A phenylalanine carried on a glycine-rich loop is the most distinctive residue of this site on a TonB C-terminal domain-containing protein from a Planctomycetaceae bacterium. The binder is an 86-residue miniprotein. All structures and effects here are computed, and each verdict rests on a model's score for the interface, not on an assay.

Target sequence: MKPYVGLTLLIVGTASLASAGESPAFKVIEVQQTGGFAGVNITYRITPDGEYTRKSRQGTVKGKLDAKQTKTLANAVTAINWEKLPAKLHDPNVADDFVYEMHFIIGEKTHRVTADGTVARKNAYLKPILMTLFKIQRMPVK

Starting binder sequence: SSPSTKPFKVTKDDGDVVEVEVDKTKDPNRSAILILLKNDDPVTRKDLIKLAEKIKDPKLRKKVIAEIKATPNGSENPKKLLKLLQ

At the start, the binder's Leu37, Arg45, Leu48, Thr71 and Leu81 surround that target residue, Phe37, while Val43 and Gly74 hydrogen-bond to it backbone to backbone. Each step mutates the working design, the best so far, and is judged against it.

The first step puts glutamate in place of the binder's Asp16, and the variant ranks far worse. From its strand, Asp16 packs on the target's Phe134 and forms a salt bridge with Arg138. With glutamate, no reliable complex is predicted. Since the charge is unchanged, the extra methylene may be the difficulty.

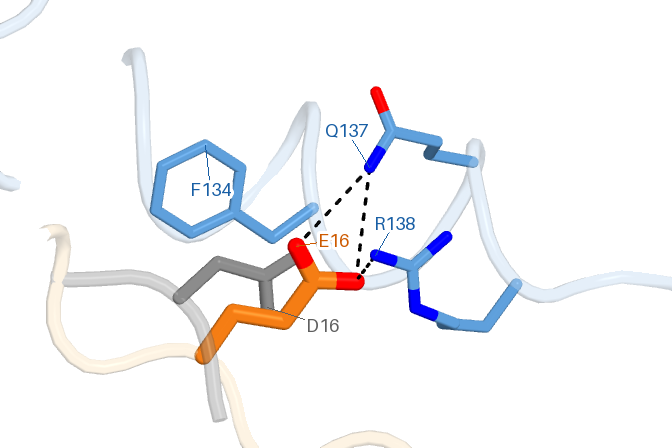
Glutamate in place of Asp16 near the target's Phe134, Gln137 and Arg138, with the old side chain gray, the new one orange and target residues blue. Each close-up shows one of several predicted models, with close polar atoms joined by dashes; the text follows the consensus of the predictions, so the two can differ.

With lysine in place of Thr44, in a binder loop, predicted affinity rises. Threonine packs only on the target's Phe98. Lysine keeps that contact and also lies against Asp97, forming a salt bridge. Its long stem and charged tip seem well matched to an aromatic ring beside an acid. Lys44 enters the working design.

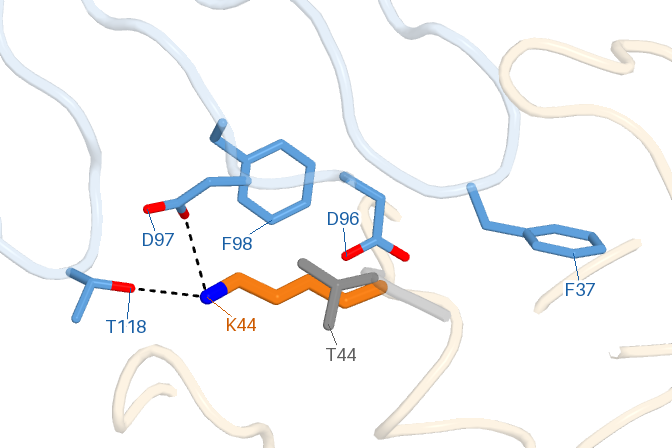
Lysine in place of Thr44, with the target's Asp96, Asp97 and Phe98.

Glutamate in place of Asp40, together with glutamine in place of Arg45, is far inferior by the score. The binder's loop residue Asp40 pairs with the target's Arg57 and rests on Gln58, while helical Arg45 packs on Phe37 and makes a backbone hydrogen bond with Asp96. The variant has no dependable pose, and either the longer acid or the lost arginine could be responsible.

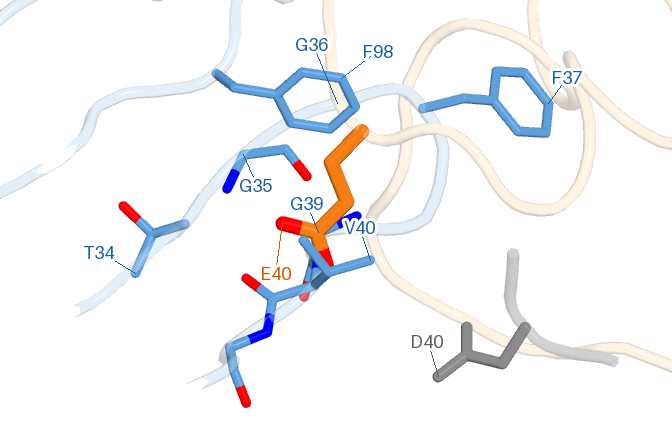
Glutamate in place of Asp40, overlaid on the earlier pose, near the target's Phe37, Gly39 and Val40.

Isoleucine in place of Val17 and proline in place of Ser75 are jointly predicted to strengthen binding. Strand residue Val17 has a backbone hydrogen bond with the target's Arg138, which isoleucine only brushes in this model. Loop residue Ser75 bonds to the backbone of the target's Phe37, whereas proline just grazes Ala38 and Arg57. Elsewhere, the binder's Lys38 gains a backbone hydrogen bond with Gln58 and Asn73 settles on Phe37, while Glu76 stops packing on Arg57. Proline may stiffen the loop usefully, but this step cannot divide the credit. Both mutations are carried forward.

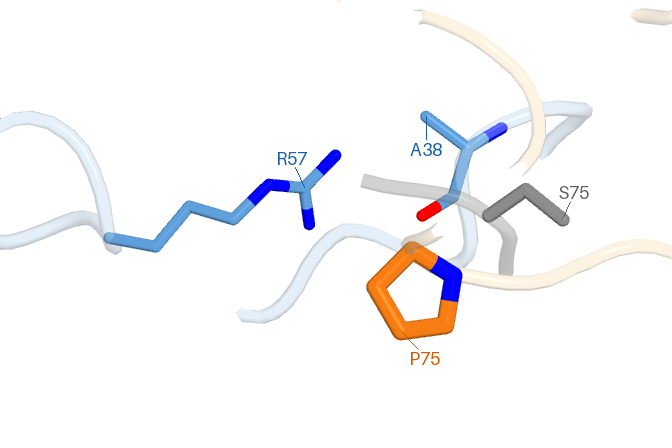
Proline in place of Ser75, with the old binder overlaid on the new pose, beside the target's Ala38 and Arg57.

Next come serine in place of Asp13 and histidine in place of Asn73, and predicted affinity falls sharply. Both are binder loop positions. Asp13 lightly touches the target's Thr118 and Arg121, but serine finds no lasting partner. Histidine keeps asparagine's hydrogen bond to the target's Asp96, yet packs there instead of on Phe37, and the binder's Gly74 loses its backbone bond to Phe37. A looser hold on that residue is a plausible cause, though the lost acid may also count.

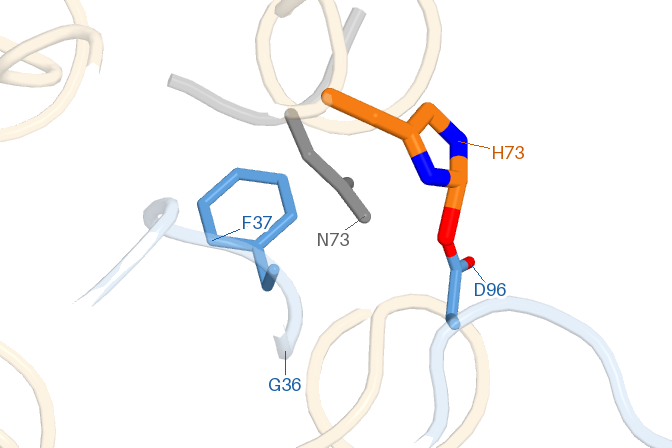
Histidine in place of Asn73, with the target's Gly36, Phe37 and Asp96.

Tyrosine in place of Asn77 is predicted to be strongly deleterious. This binder loop residue has no steady contact with the target, yet the variant cannot be placed with confidence. Lost contacts do not explain the result; the large ring may disturb the loop that borders the target's Phe37.

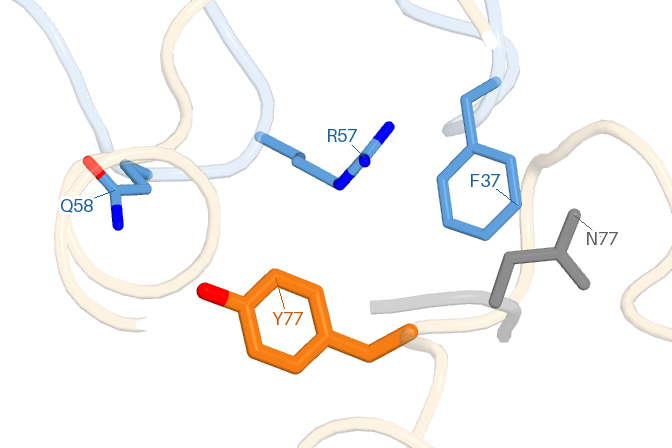
Tyrosine in place of Asn77, overlaid on the earlier pose, near the target's Phe37, Arg57 and Gln58.

A variant with isoleucine in place of Val43 and aspartate in place of Leu48 ranks much worse. The binder's Val43 bonds to the backbone of the target's Phe37, and helical Leu48 packs on that residue. No convincing complex remains. Burying a charge against an aromatic ring is the likelier problem, although the two mutations are not separated.

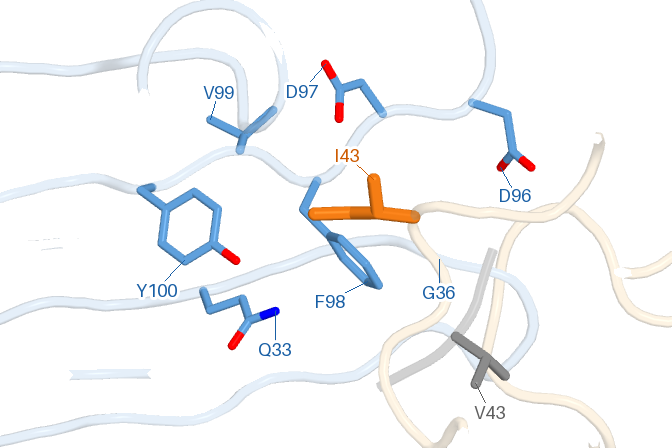
Isoleucine in place of Val43, overlaid on the earlier pose, near the target's Gly36, Phe98 and Tyr100.

Serine in place of Asp14, combined with glutamate in place of Asp41, is predicted to weaken binding greatly. Both sit in binder loops, where Asp14 packs on the target's Phe134 and Asp41 has no regular partner. The pose becomes uncertain, perhaps through loss of the Asp14 contact, perhaps through a change in loop shape.

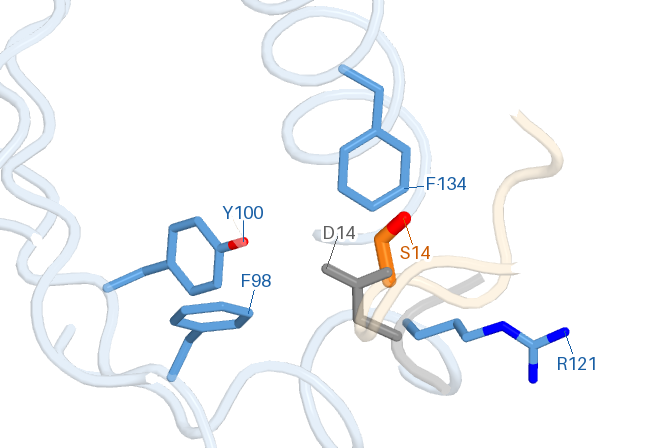
Serine in place of Asp14, overlaid on the earlier pose, with the target's Tyr100, Arg121 and Phe134.

Glycine in place of Ser4 is superior by the score. Neither residue, in the loop at the binder's amino terminus, holds any steady contact with the target, so the interface offers no explanation. Gly4 joins the working design.

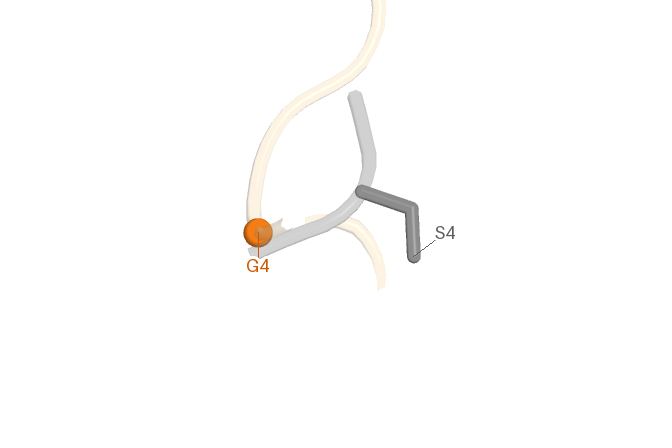
Glycine in place of Ser4, with no target residue near enough to be drawn.

When valine returns in place of Ile17, predicted affinity falls. In the current working design, the binder's Ile17 makes a backbone hydrogen bond with the target's Arg138, while valine has only a glancing contact. Valine made that bond in earlier designs, so any influence of the side chain on it is probably indirect. Still, this single mutation supports keeping isoleucine.

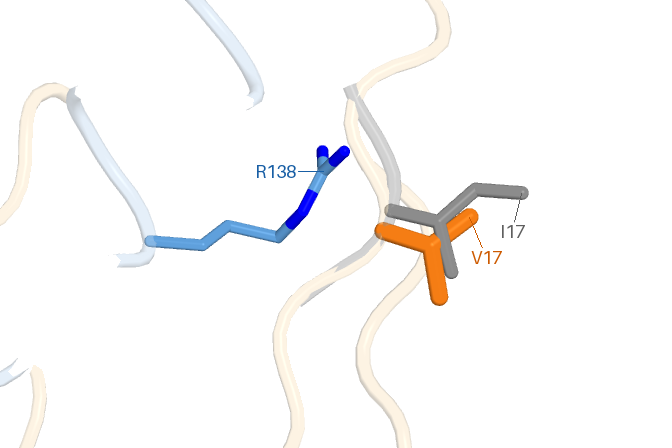
Valine in place of Ile17, beside the target's Arg138.

Phenylalanine in place of Leu48 ranks far worse. It still packs on the target's Phe37, but the binder shifts. The binder's Asp40 moves from the target's Gln58 to Val40, its Ile68 reaches Phe37, and its Asn77 bonds to the backbone of Ala38. Meanwhile, its Asp14 and Asp16 both leave the target's Phe134. The ring appears too bulky for the pocket, gaining local contacts at the expense of distant ones.

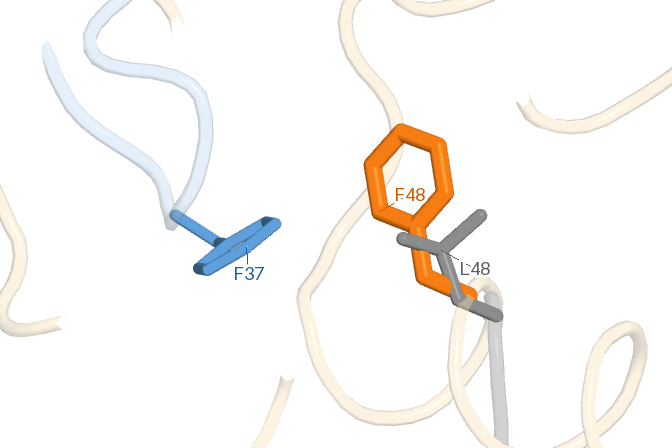
Phenylalanine in place of Leu48, against the target's Phe37.

The pairing of isoleucine in place of Asp14 with valine in place of Asp40 is predicted to be highly deleterious. The binder's aspartates meet the target's Phe134 and its Arg57 and Gln58, respectively, and without them the model finds no secure pose. Valine cannot make the salt bridge to Arg57, which may account for part of the loss.

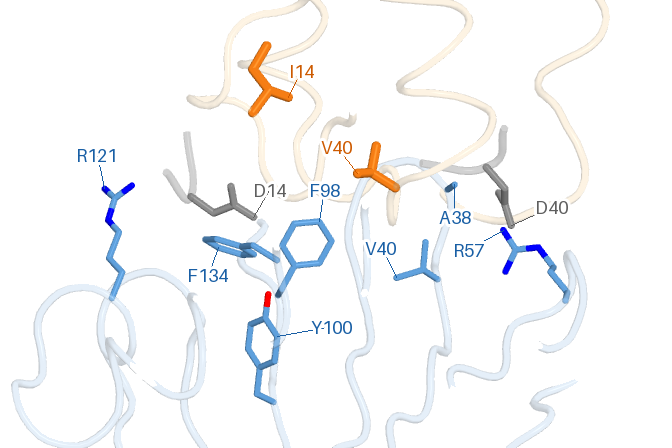
Valine in place of Asp40 and isoleucine in place of Asp14, overlaid on the earlier pose, with the target's Arg57 and Phe134.

Tryptophan in place of Lys44, with alanine in place of Pro75, is much inferior by the score. The binder's lysine engages the target's Asp97 and Phe98, and its proline skims Lys2, Ala38, Gly39 and Arg57. The variant yields no trustworthy arrangement. Lost charge, added bulk and a more flexible loop could each contribute.

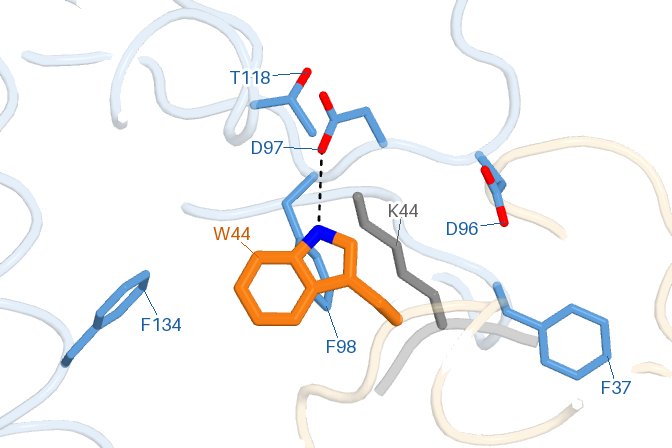
Tryptophan in place of Lys44, near the target's Asp97 and Phe98.

With proline in place of Lys44 as the only mutation, predicted affinity drops steeply, and the pose is again unresolved. Proline cannot form the salt bridge to the target's Asp97, and it may also distort the binder's backbone next to Val43.

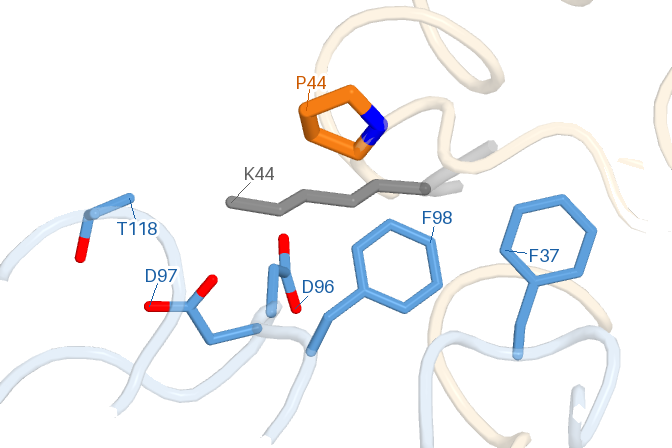
Proline in place of Lys44, near the target's Phe37, Asp97 and Phe98.

Restoring threonine in place of Lys44 is predicted to weaken binding markedly. Packing on the target's Phe98 survives, but the contacts with Asp97 vanish, and the binder's Pro42 leaves the target's Ile42. New contacts from the binder's Asp13 to Thr118, and from Asp14 to Tyr100 and Gly117, do not compensate. This reinforces the inference that the salt bridge matters.

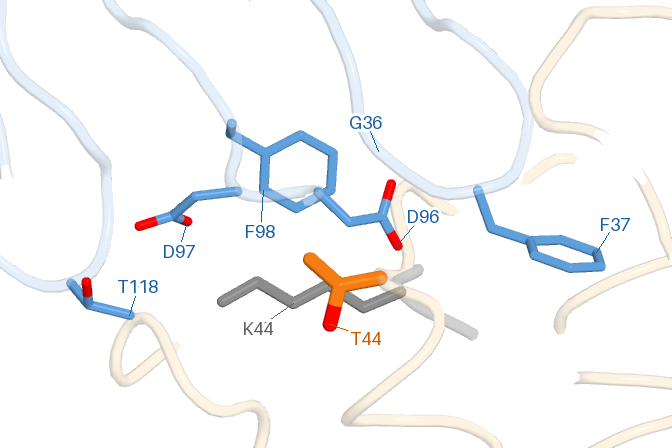
Threonine in place of Lys44, with the target's Asp97, Phe98 and Thr118.

Glutamate in place of Asp14, alongside tyrosine in place of Arg45, ranks far worse. The original binder residues pack on the target's Phe134 and Phe37, respectively, and the variant has no well-defined binding mode. Both replacements add bulk that may not fit, but neither is tested alone.

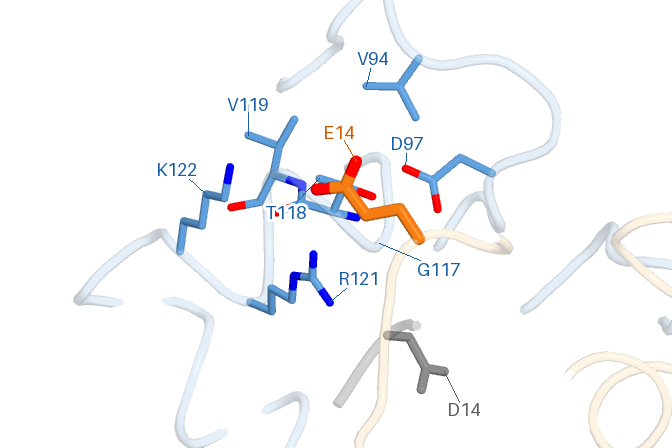
Glutamate in place of Asp14, overlaid on the earlier pose, near the target's Gly117, Thr118 and Arg121.

The best design overall carries Gly4, Ile17, Lys44 and Pro75. It ranks far better than the starting binder, and its interface is predicted with confidence.

Final binder sequence: SSPGTKPFKVTKDDGDIVEVEVDKTKDPNRSAILILLKNDDPVKRKDLIKLAEKIKDPKLRKKVIAEIKATPNGPENPKKLLKLLQ

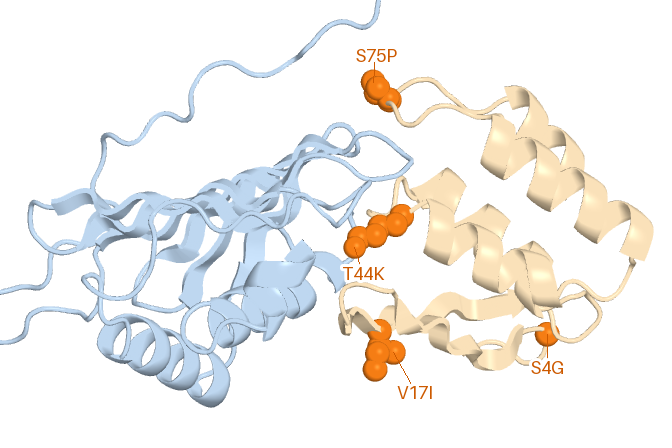
The final complex, with the target pale blue, the binder pale orange and the side chains that differ from the start as orange spheres.

The predictions favor a binder that encloses the target's Phe37 closely, with leucine at binder position 48, support from Leu37, Arg45, Thr71, Asn73 and Leu81, and backbone hydrogen bonds from Val43 and Gly74. Around this core they favor complementary charges: lysine at 44 for the target's Asp97 and Phe98, and aspartate at 16 for its Arg138 and Phe134. Isoleucine is preferred to valine at 17, and glycine to serine at 4 for no evident reason. The binder's Asp14, Asp40 and Pro75 are reasonable to retain, though they are only ever changed in pairs of mutations. The changes to avoid are aromatic bulk at 48 or 77, a longer acid at 16, and loss of the lysine at 44.